Changing an antibody's contacts with a TPM domain protein

The target is a TPM domain-containing protein from Verrucomicrobiota, and the sequence here may be just one domain of it. The site is a mostly helical surface, where alanines, leucines and valines lie among charged side chains.

Target sequence: MSVFSSSPKIDHATVVAAIAAAEQRTSGEIRVVVAKDKVADPVVAAKAHFERLGMTATIERNGVLIYLAPASRAFAVIGDTAIHEKCGESFWKLTAAAMELRFKQGEFTDGLVLGIEKAAAVLAENFPRQPDDRDELPNTVEEA

The binder is an antibody Fv, made of heavy chain (HC) and light chain (LC) variable domains.

Starting sequence: VH: QVQLQESGPGLVAPSQSLSITCTVSGFSLTSANINWVRQPPGKGLEWLGMIYSIGYTIYNSALKSRLSISKDNSKSQVFLKMNSLHTDDTARYYCARELGLESFYWGQGTTLTVSS VL: DIVLTQSPASLSASVGETVTITCRASGNIDNWLAWYQQKQGKSPQLLVYYANKLADGVPSRFSGSGSGTQYSLKINSLQPEDFGSYYCQHDFVYPYTFGGGTKLEIK

This is the structural model for those sequences.
């Protein structure tokens, strides 16, 4: 109702559905964290959440975290070691730039879906889902 | 054997509405995204919008007020609806599958003529 | 919106020649660039995706290259079946857009 909500307008159900659909295509795990408060360094905060969520504990080391800090007008995309080895660093920088264009317009759900789809495309190419794969991590989207 | 087949009315009067159906086979609509593109006679290609496998839609902002994309996963059908047609909407309309890094696999297209 | 400027708009070449078609983007599209071939009266067919990946069934005489804002499609040793129109397209950000096309005529 109000356009002056204290939090960004993110359609959680859509983002959860996008992650679930993406994870059916790849063995990689995708997680989203939305910060409630300002952060000094979004990359440092994202790495701390990456570790806190146990994303380094995946067998294939192919987890991806999208960290969004709307109050700081900042975000970061973090991939584990196997992803860096297969995909290179420029992919993540430029995927983040594509998401940023939507975030700057206040279109957070559009930006997150775009980022998840691009990550999924690269993950599916390099780490295709096996028939017996299981979700190794809890919670797909959280606010911190 | 991925296949997409568009079907529509062919000829429509100005100010009327368009409904085009894309029927797919060889893949599930729950595992792929579907894009809509049009091509006026003798001209280039214009992206109209898309529906994600999860049902989320994105529209070309230039046409957003007149467009609606929806689907029925169980019937393997995607629907393009456009209101308030103009003669400039005369074009061949395509649906296309998008999956992963791969760009579009196109349907055969269906021609819409908007004329009184 | 990202504008794709394609050149040349038309091109005539002989069988056996090598040709290059270029696509310039108004902003960085991070290799999210595809090339399509469209024969008259037919739907477009994918040749190259993600700037340099050849689609299944496409002859190896086709290749894509480039990065950032500059991309190219190269056709080695042209064959009679290669005539038609060629389009670049990006799917980096919304809206997705296409280049204006290149009409290739074989002499």
């Amino acid at each position: 109702m109000s356009v002056f909500s204290s939090s960004p307008k993110i359609d959680h159900a859509t983002v959860v559905a996008a992650i679930a659909a993406a994870e059916q295509r790849t063995s990689g795990e995708i997680r989203v964290v939305v910060a409630k408060d300002k952060v000094a360094d979004p990359v440092v905060a994202a790495k701390a959440h990456f570790e806190r969520l146990g994303m380094t504990a995946t067998i294939e080391r192919n987890g991806v975290l999208i960290y969004l800090a709307p109050a700081s007008r900042a975000f970061a995309v973090i991939g584990d070691t196997a992803i860096h080895e297969k995909c290179g660093e420029s992919f993540w920088k430029l995927t983040a730039a594509a998401m940023e264009l939507r975030f700057k317009q206040g279109e957070f759900t559009d930006g997150l879906v775009l980022g998840i789809e691009k990550a999924a495309a690269v993950l599916a190419e390099n780490f295709p889902r096996q028939p017996d794969d299981r979700d190794e991590l809890p919670n797909t989207v959280e606010e911190a | 054997q991925v296949q997409l087949q568009e079907s529509g009315p062919g000829l429509v009067a100005p100010s009327q509405s368009l409904s085009i159906t894309c029927t797919v086979s060889g893949f599930s609509l729950t595992s792929a995204n579907i894009n809509w593109v049009r091509q006026p006679p003798g001209k280039g290609l214009e992206w109209l919008g898309m529906i994600y496998s999860i049902g989320y839609t994105i529209y070309n902002s230039a046409l957003k007020s007149r467009l609606s994309i929806s689907k029925d996963n169980s019937k393997s059908q995607v629907f393009l609806k456009m209101n308030s047609l103009h003669t400039d909407d005369t074009a061949r309309y395509y649906c296309a599958r998008e999956l992963g890094l791969e760009s579009f696999y196109w349907g055969q297209g269906t021609t819409l003529t908007v004329s009184s | 919106d990202i504008v794709l400027t394609q050149s040349p708009a038309s091109l005539s070449a002989s069988v056996g020649e090598t040709v290059t078609i270029t696509c310039r983007a108004s902003g960085n599209i991070d290799n999210w660039l595809a090339w399509y071939q469209q024969k008259q009266g037919k739907s477009p067919q994918l040749l190259v995706y993600y700037a340099n990946k050849l689609a299944d069934g496409v002859p190896s005489r086709f290749s894509g290259s480039g990065s950032g804002t500059q991309y190219s499609l190269k056709i080695n040793s042209l064959q009679p079946e290669d005539f038609g129109s060629y389009y670049c397209q990006h799917d980096f950000v919304y809206p997705y857009t296409f280049g204006g096309g290149t009409k290739l005529e074989i002499k």

Numbering runs sequentially along each chain, not by an antibody scheme. Every structure and outcome here is a computer model's view of the interface, not a lab measurement.

At the start, HC Y52, I54, Y56 and I58 in CDR-H2 cover a patch that includes target A17, A18, D110 and V113. The LC loops lie over target L94, A98, L114 and K118. Each variant is compared with the parent sequence, meaning the best design so far.

Does pairing LC K53R with LC V93A hurt binding?

Prediction: No, it is expected to help, and both changes enter the parent sequence. In CDR-L2, LC K53 only grazes target E125, whereas arginine forms a salt bridge with it. In CDR-L3, shrinking LC V93 to alanine keeps the contact with target A98 and gives up target L101. The new charge pair is a plausible source of the gain, but neither change is tested alone.

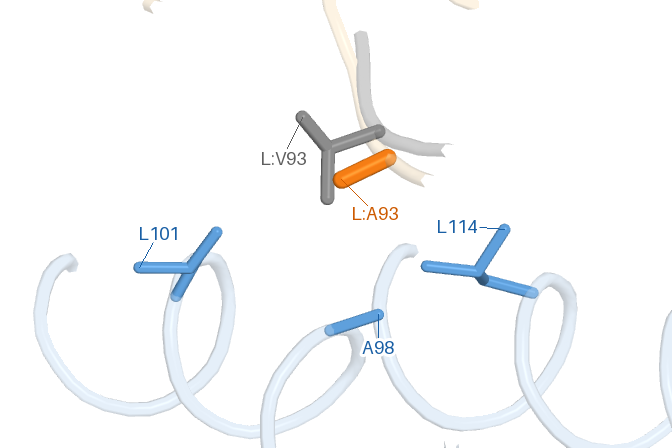
LC V93A beside target A98, L101 and L114, with the old side chain in gray, the new one in orange and target residues in blue. Each close-up shows one of several predicted models, with close polar atoms joined by dashes; the description keeps to bonds found in a majority of the models.

True or false: HC I54N with HC I58Y would boost affinity.

Prediction: False; modelled affinity falls sharply. In the parent sequence, HC I54 rests on target A17 and A18, and HC I58 lies against target D110. The variant cannot be placed reliably on the target. Polar asparagine may suit the alanine patch poorly, or tyrosine may be too bulky for its spot.

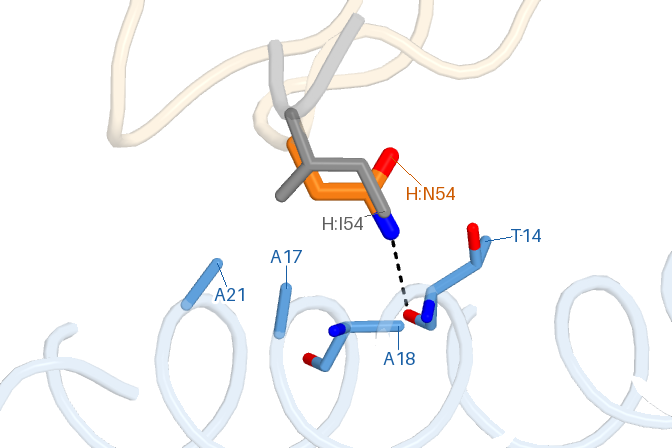
HC I54N with target T14, A17, A18 and A21.

Is the LC F92Y variant a better binder than the parent sequence?

Prediction: No, it is computed to be a much poorer one. LC F92, in CDR-L3, sits against target L94 and A98 and makes a backbone hydrogen bond to target K118. Tyrosine adds only a hydroxyl, yet the model no longer settles on a binding position. The likely difficulty is fitting that extra polar group into a greasy space.

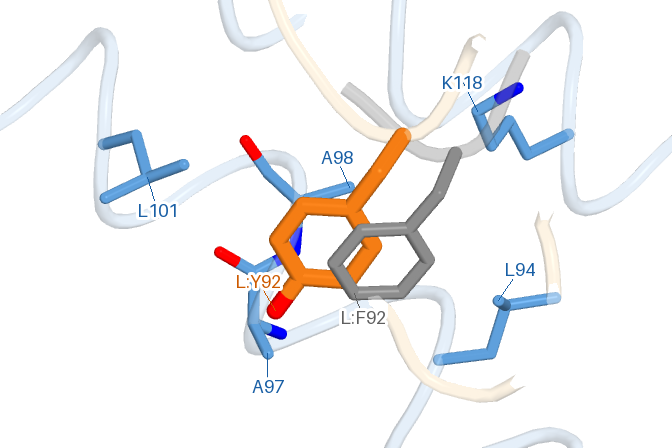
LC F92Y among target L94, A97, A98, L101 and K118.

HC I54Q plus LC D30Y: keep or toss?

Prediction: Toss; expected binding is far worse. Glutamine puts a polar group where HC I54 meets target A17 and A18, while tyrosine puts a large ring where LC D30, in CDR-L1, touches target L94. Either could be responsible, and no trustworthy complex emerges to help distinguish them.

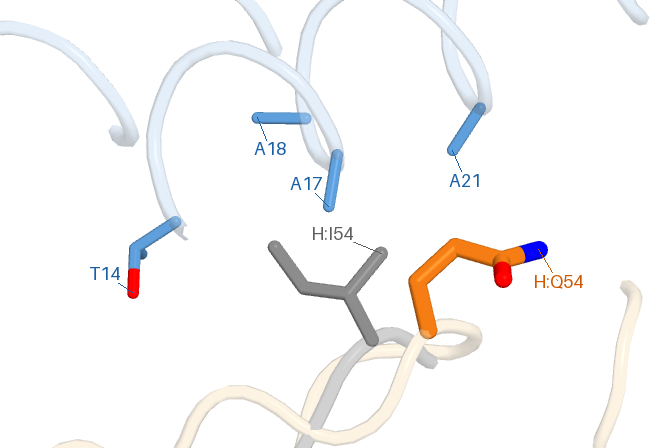
HC I54Q near target T14, A17, A18 and A21.

Were the binder to carry LC W32F, how would it fare?

Prediction: Likely far worse than the parent sequence. LC W32, in CDR-L1, lies against target K118, and with phenylalanine the binder's placement becomes uncertain. Since this is the only change, an aromatic ring is apparently not enough. Tryptophan's broader face may be needed to cover the long lysine side chain.

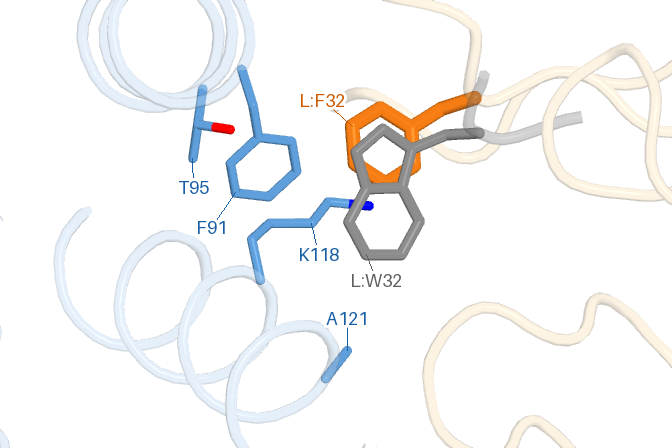
LC W32F with target F91, T95, K118 and A121.

Does combining HC L101N with LC Y94M hurt binding?

Prediction: Yes, modelled binding suffers badly. HC L101, in CDR-H3, contacts target A121 and E125, while LC Y94, in CDR-L3, leans on target R102 and L114. The variant has no dependable bound arrangement. Making the leucine polar and replacing the ring with a flexible chain may loosen two patches at once, though their shares of the loss are unknown.

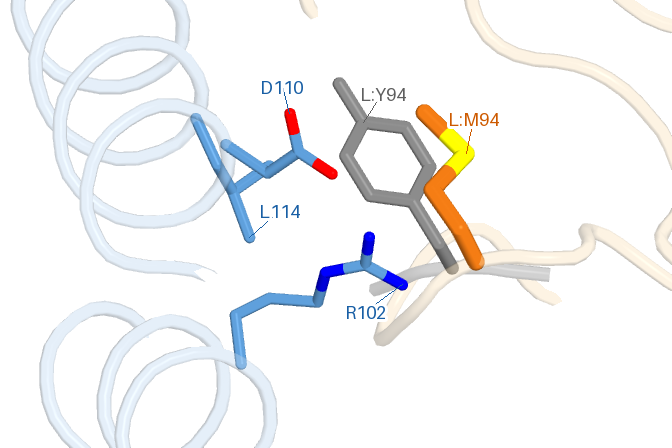
LC Y94M beside target R102, D110 and L114.

True or false: HC Y56F with LC W32F would raise affinity.

Prediction: False; computed affinity drops steeply. HC Y56 touches target T14, T109, D110 and V113 and hydrogen bonds to D110. Phenylalanine lacks its hydroxyl, and the model cannot position this variant with confidence. However, LC W32F, over target K118, already causes a large loss alone, so this says little about the hydroxyl's worth.

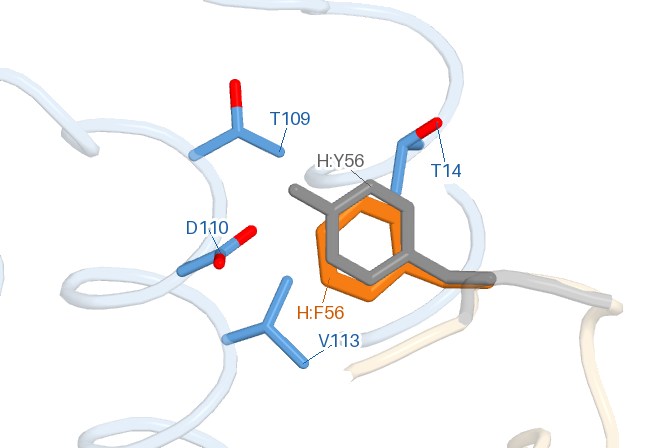
HC Y56F among target T14, T109, D110 and V113.

Does LC F92V make a better binder than the parent sequence?

Prediction: No, it is expected to bind much more poorly, and no convincing complex forms. Valine is hydrophobic, but probably too short to cover target L94 and A98 as LC F92 does. Together with the tyrosine result, this suggests that the position needs both phenylalanine's size and its nonpolar edge.

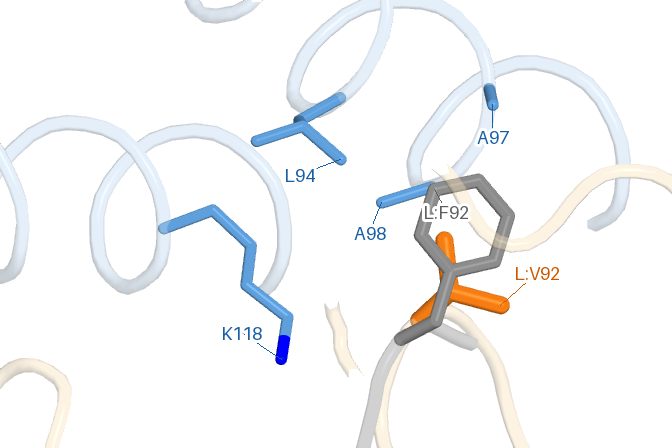
LC F92V with target L94, A97, A98 and K118.

HC Y52N plus HC I54W: keep or toss?

Prediction: Either; modelled binding is about the same, and the parent sequence stays. HC Y52 presses against target V113 and E117, which asparagine hardly reaches. Tryptophan at HC 54 keeps target A17 and A18 and extends to A21, V113 and E117. Elsewhere, HC N33 gains a hydrogen bond to target E117, and HC I58 loses touch with target D110. The large ring appears to take over the surface that the tyrosine vacates.

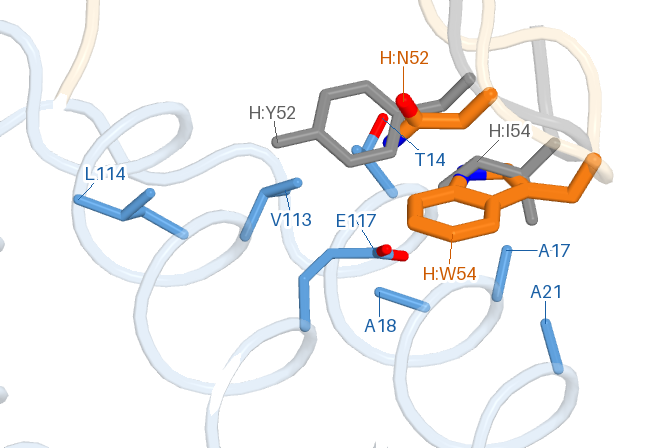
HC I54W and HC Y52N with target residues including A17, A18, A21, V113 and E117.

Were the binder to carry HC Y52E and HC I54M, how would it compare?

Prediction: Likely much worse, with no clear placement on the target. Glutamate removes the ring covering target V113 and E117 and may be repelled by E117. Methionine keeps a hydrophobic side chain for target A17 and A18, but perhaps cannot stand in for the missing ring as tryptophan seems to.

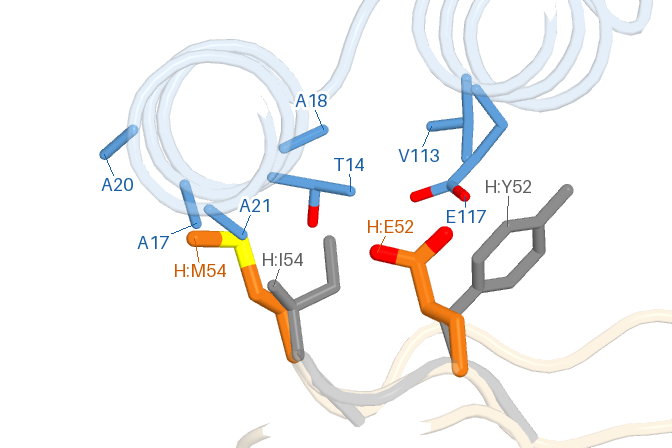
HC Y52E and HC I54M, laid onto the earlier design's pose, with target residues including A17, A18, A21, V113 and E117.

Does HC Y52N together with HC I58L hurt binding?

Prediction: Yes, computed binding is far weaker, and the bound geometry is uncertain. The ring on target V113 and E117 is gone again, this time with no tryptophan at HC 54. That fits the idea that this patch needs an aromatic cover, although leucine at HC 58 could also disturb the contact with target D110.

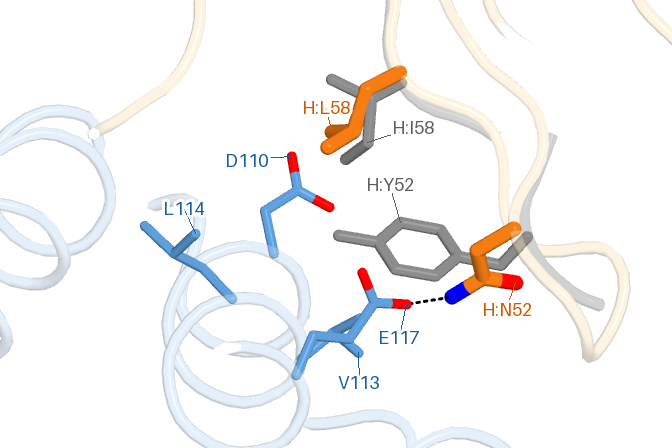
HC Y52N and HC I58L near target D110, V113, L114 and E117.

True or false: LC D91N would boost affinity.

Prediction: True; modelled affinity rises, and the change joins the parent sequence. This CDR-L3 residue makes a backbone hydrogen bond to target K118 both before and after, so the contacts do not explain the gain. Asparagine keeps roughly the same shape without the negative charge, which might be easier to accommodate within the loop.

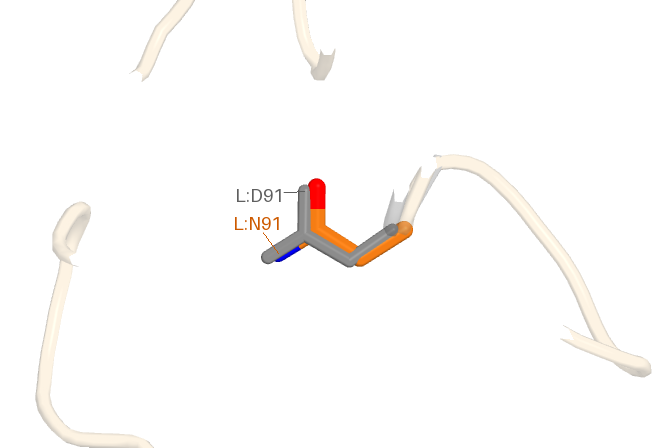
LC D91N, with no target residue near enough to be drawn.

Is the variant with HC L101G and LC Y50F a better binder than the parent sequence?

Prediction: No, it is expected to be far poorer. HC L101 rests on target A121 and E125, and LC Y50, in CDR-L2, just brushes target F91 and V122. Neither replacement holds a consistent contact, though LC W32 picks up target A121. Lost leucine packing and a floppier CDR-H3 are plausible causes, but the tyrosine's hydroxyl may matter too.

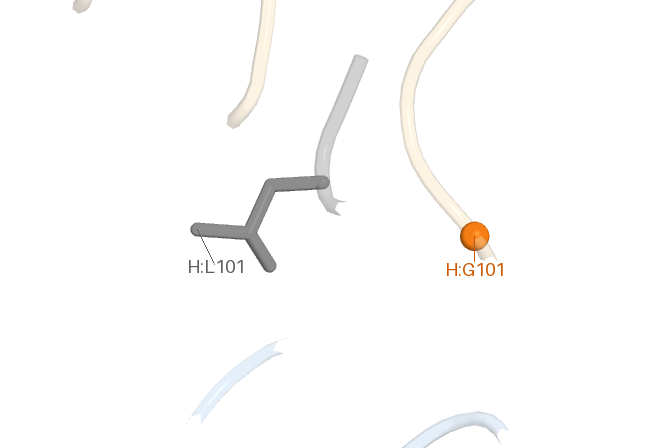
HC L101G, with the old binder laid onto the new pose and no target residue near enough to be drawn.

LC N91D plus LC A93D: keep or toss?

Prediction: Either; computed binding is about level, so the parent sequence is retained. LC 91 keeps its backbone hydrogen bond to target K118. Aspartate at LC 93 trades target A98 for L101 and R102, forming a salt bridge with the arginine. LC F92 gains target A97, while both it and LC N28 lose target L94. Because LC N91D undoes a favorable change, the tie suggests that LC A93D gives something back.

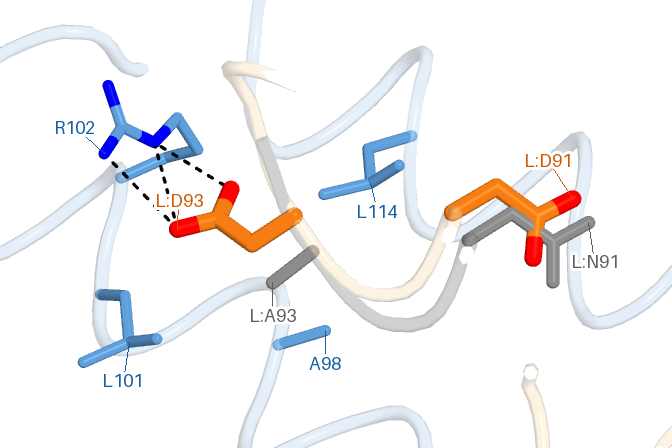
LC A93D and LC N91D with target A98, L101, R102 and L114.

The best design overall carries LC K53R, LC D91N and LC V93A, with the HC unchanged. It is predicted to bind far better than the starting design, and its interface is modelled with confidence.

Final sequence: VH: QVQLQESGPGLVAPSQSLSITCTVSGFSLTSANINWVRQPPGKGLEWLGMIYSIGYTIYNSALKSRLSISKDNSKSQVFLKMNSLHTDDTARYYCARELGLESFYWGQGTTLTVSS VL: DIVLTQSPASLSASVGETVTITCRASGNIDNWLAWYQQKQGKSPQLLVYYANRLADGVPSRFSGSGSGTQYSLKINSLQPEDFGSYYCQHNFAYPYTFGGGTKLEIK

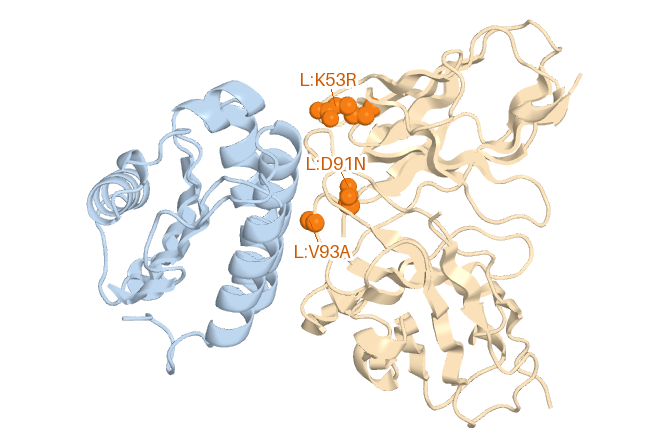
The whole final complex, with the target in pale blue, the binder in pale orange and the side chains that differ from the start as orange spheres.

What does this target want from a binder? The predictions favor well-fitted aromatic rings, most clearly tryptophan at LC 32 against target K118 and phenylalanine at LC 92 on target L94 and A98. They also appear to favor a ring over target V113 and E117, supplied by HC Y52 or by HC W54 paired with HC N52. HC Y56, HC I58, HC L101, LC Y94 and a hydrophobic side chain at HC 54 are sensible to retain, though the evidence comes only from paired changes.

Around that core, the predictions favor neutral asparagine at LC 91, and arginine at LC 53 facing target E125 together with alanine at LC 93. Aspartate at LC 93, facing target R102, also looks acceptable. They argue against shrinking LC W32 or LC F92, adding a hydroxyl to LC F92, and removing the HC Y52 ring with nothing to replace it. More tentatively, they discourage polar side chains over target A17 and A18, and a polar or tiny residue at HC 101.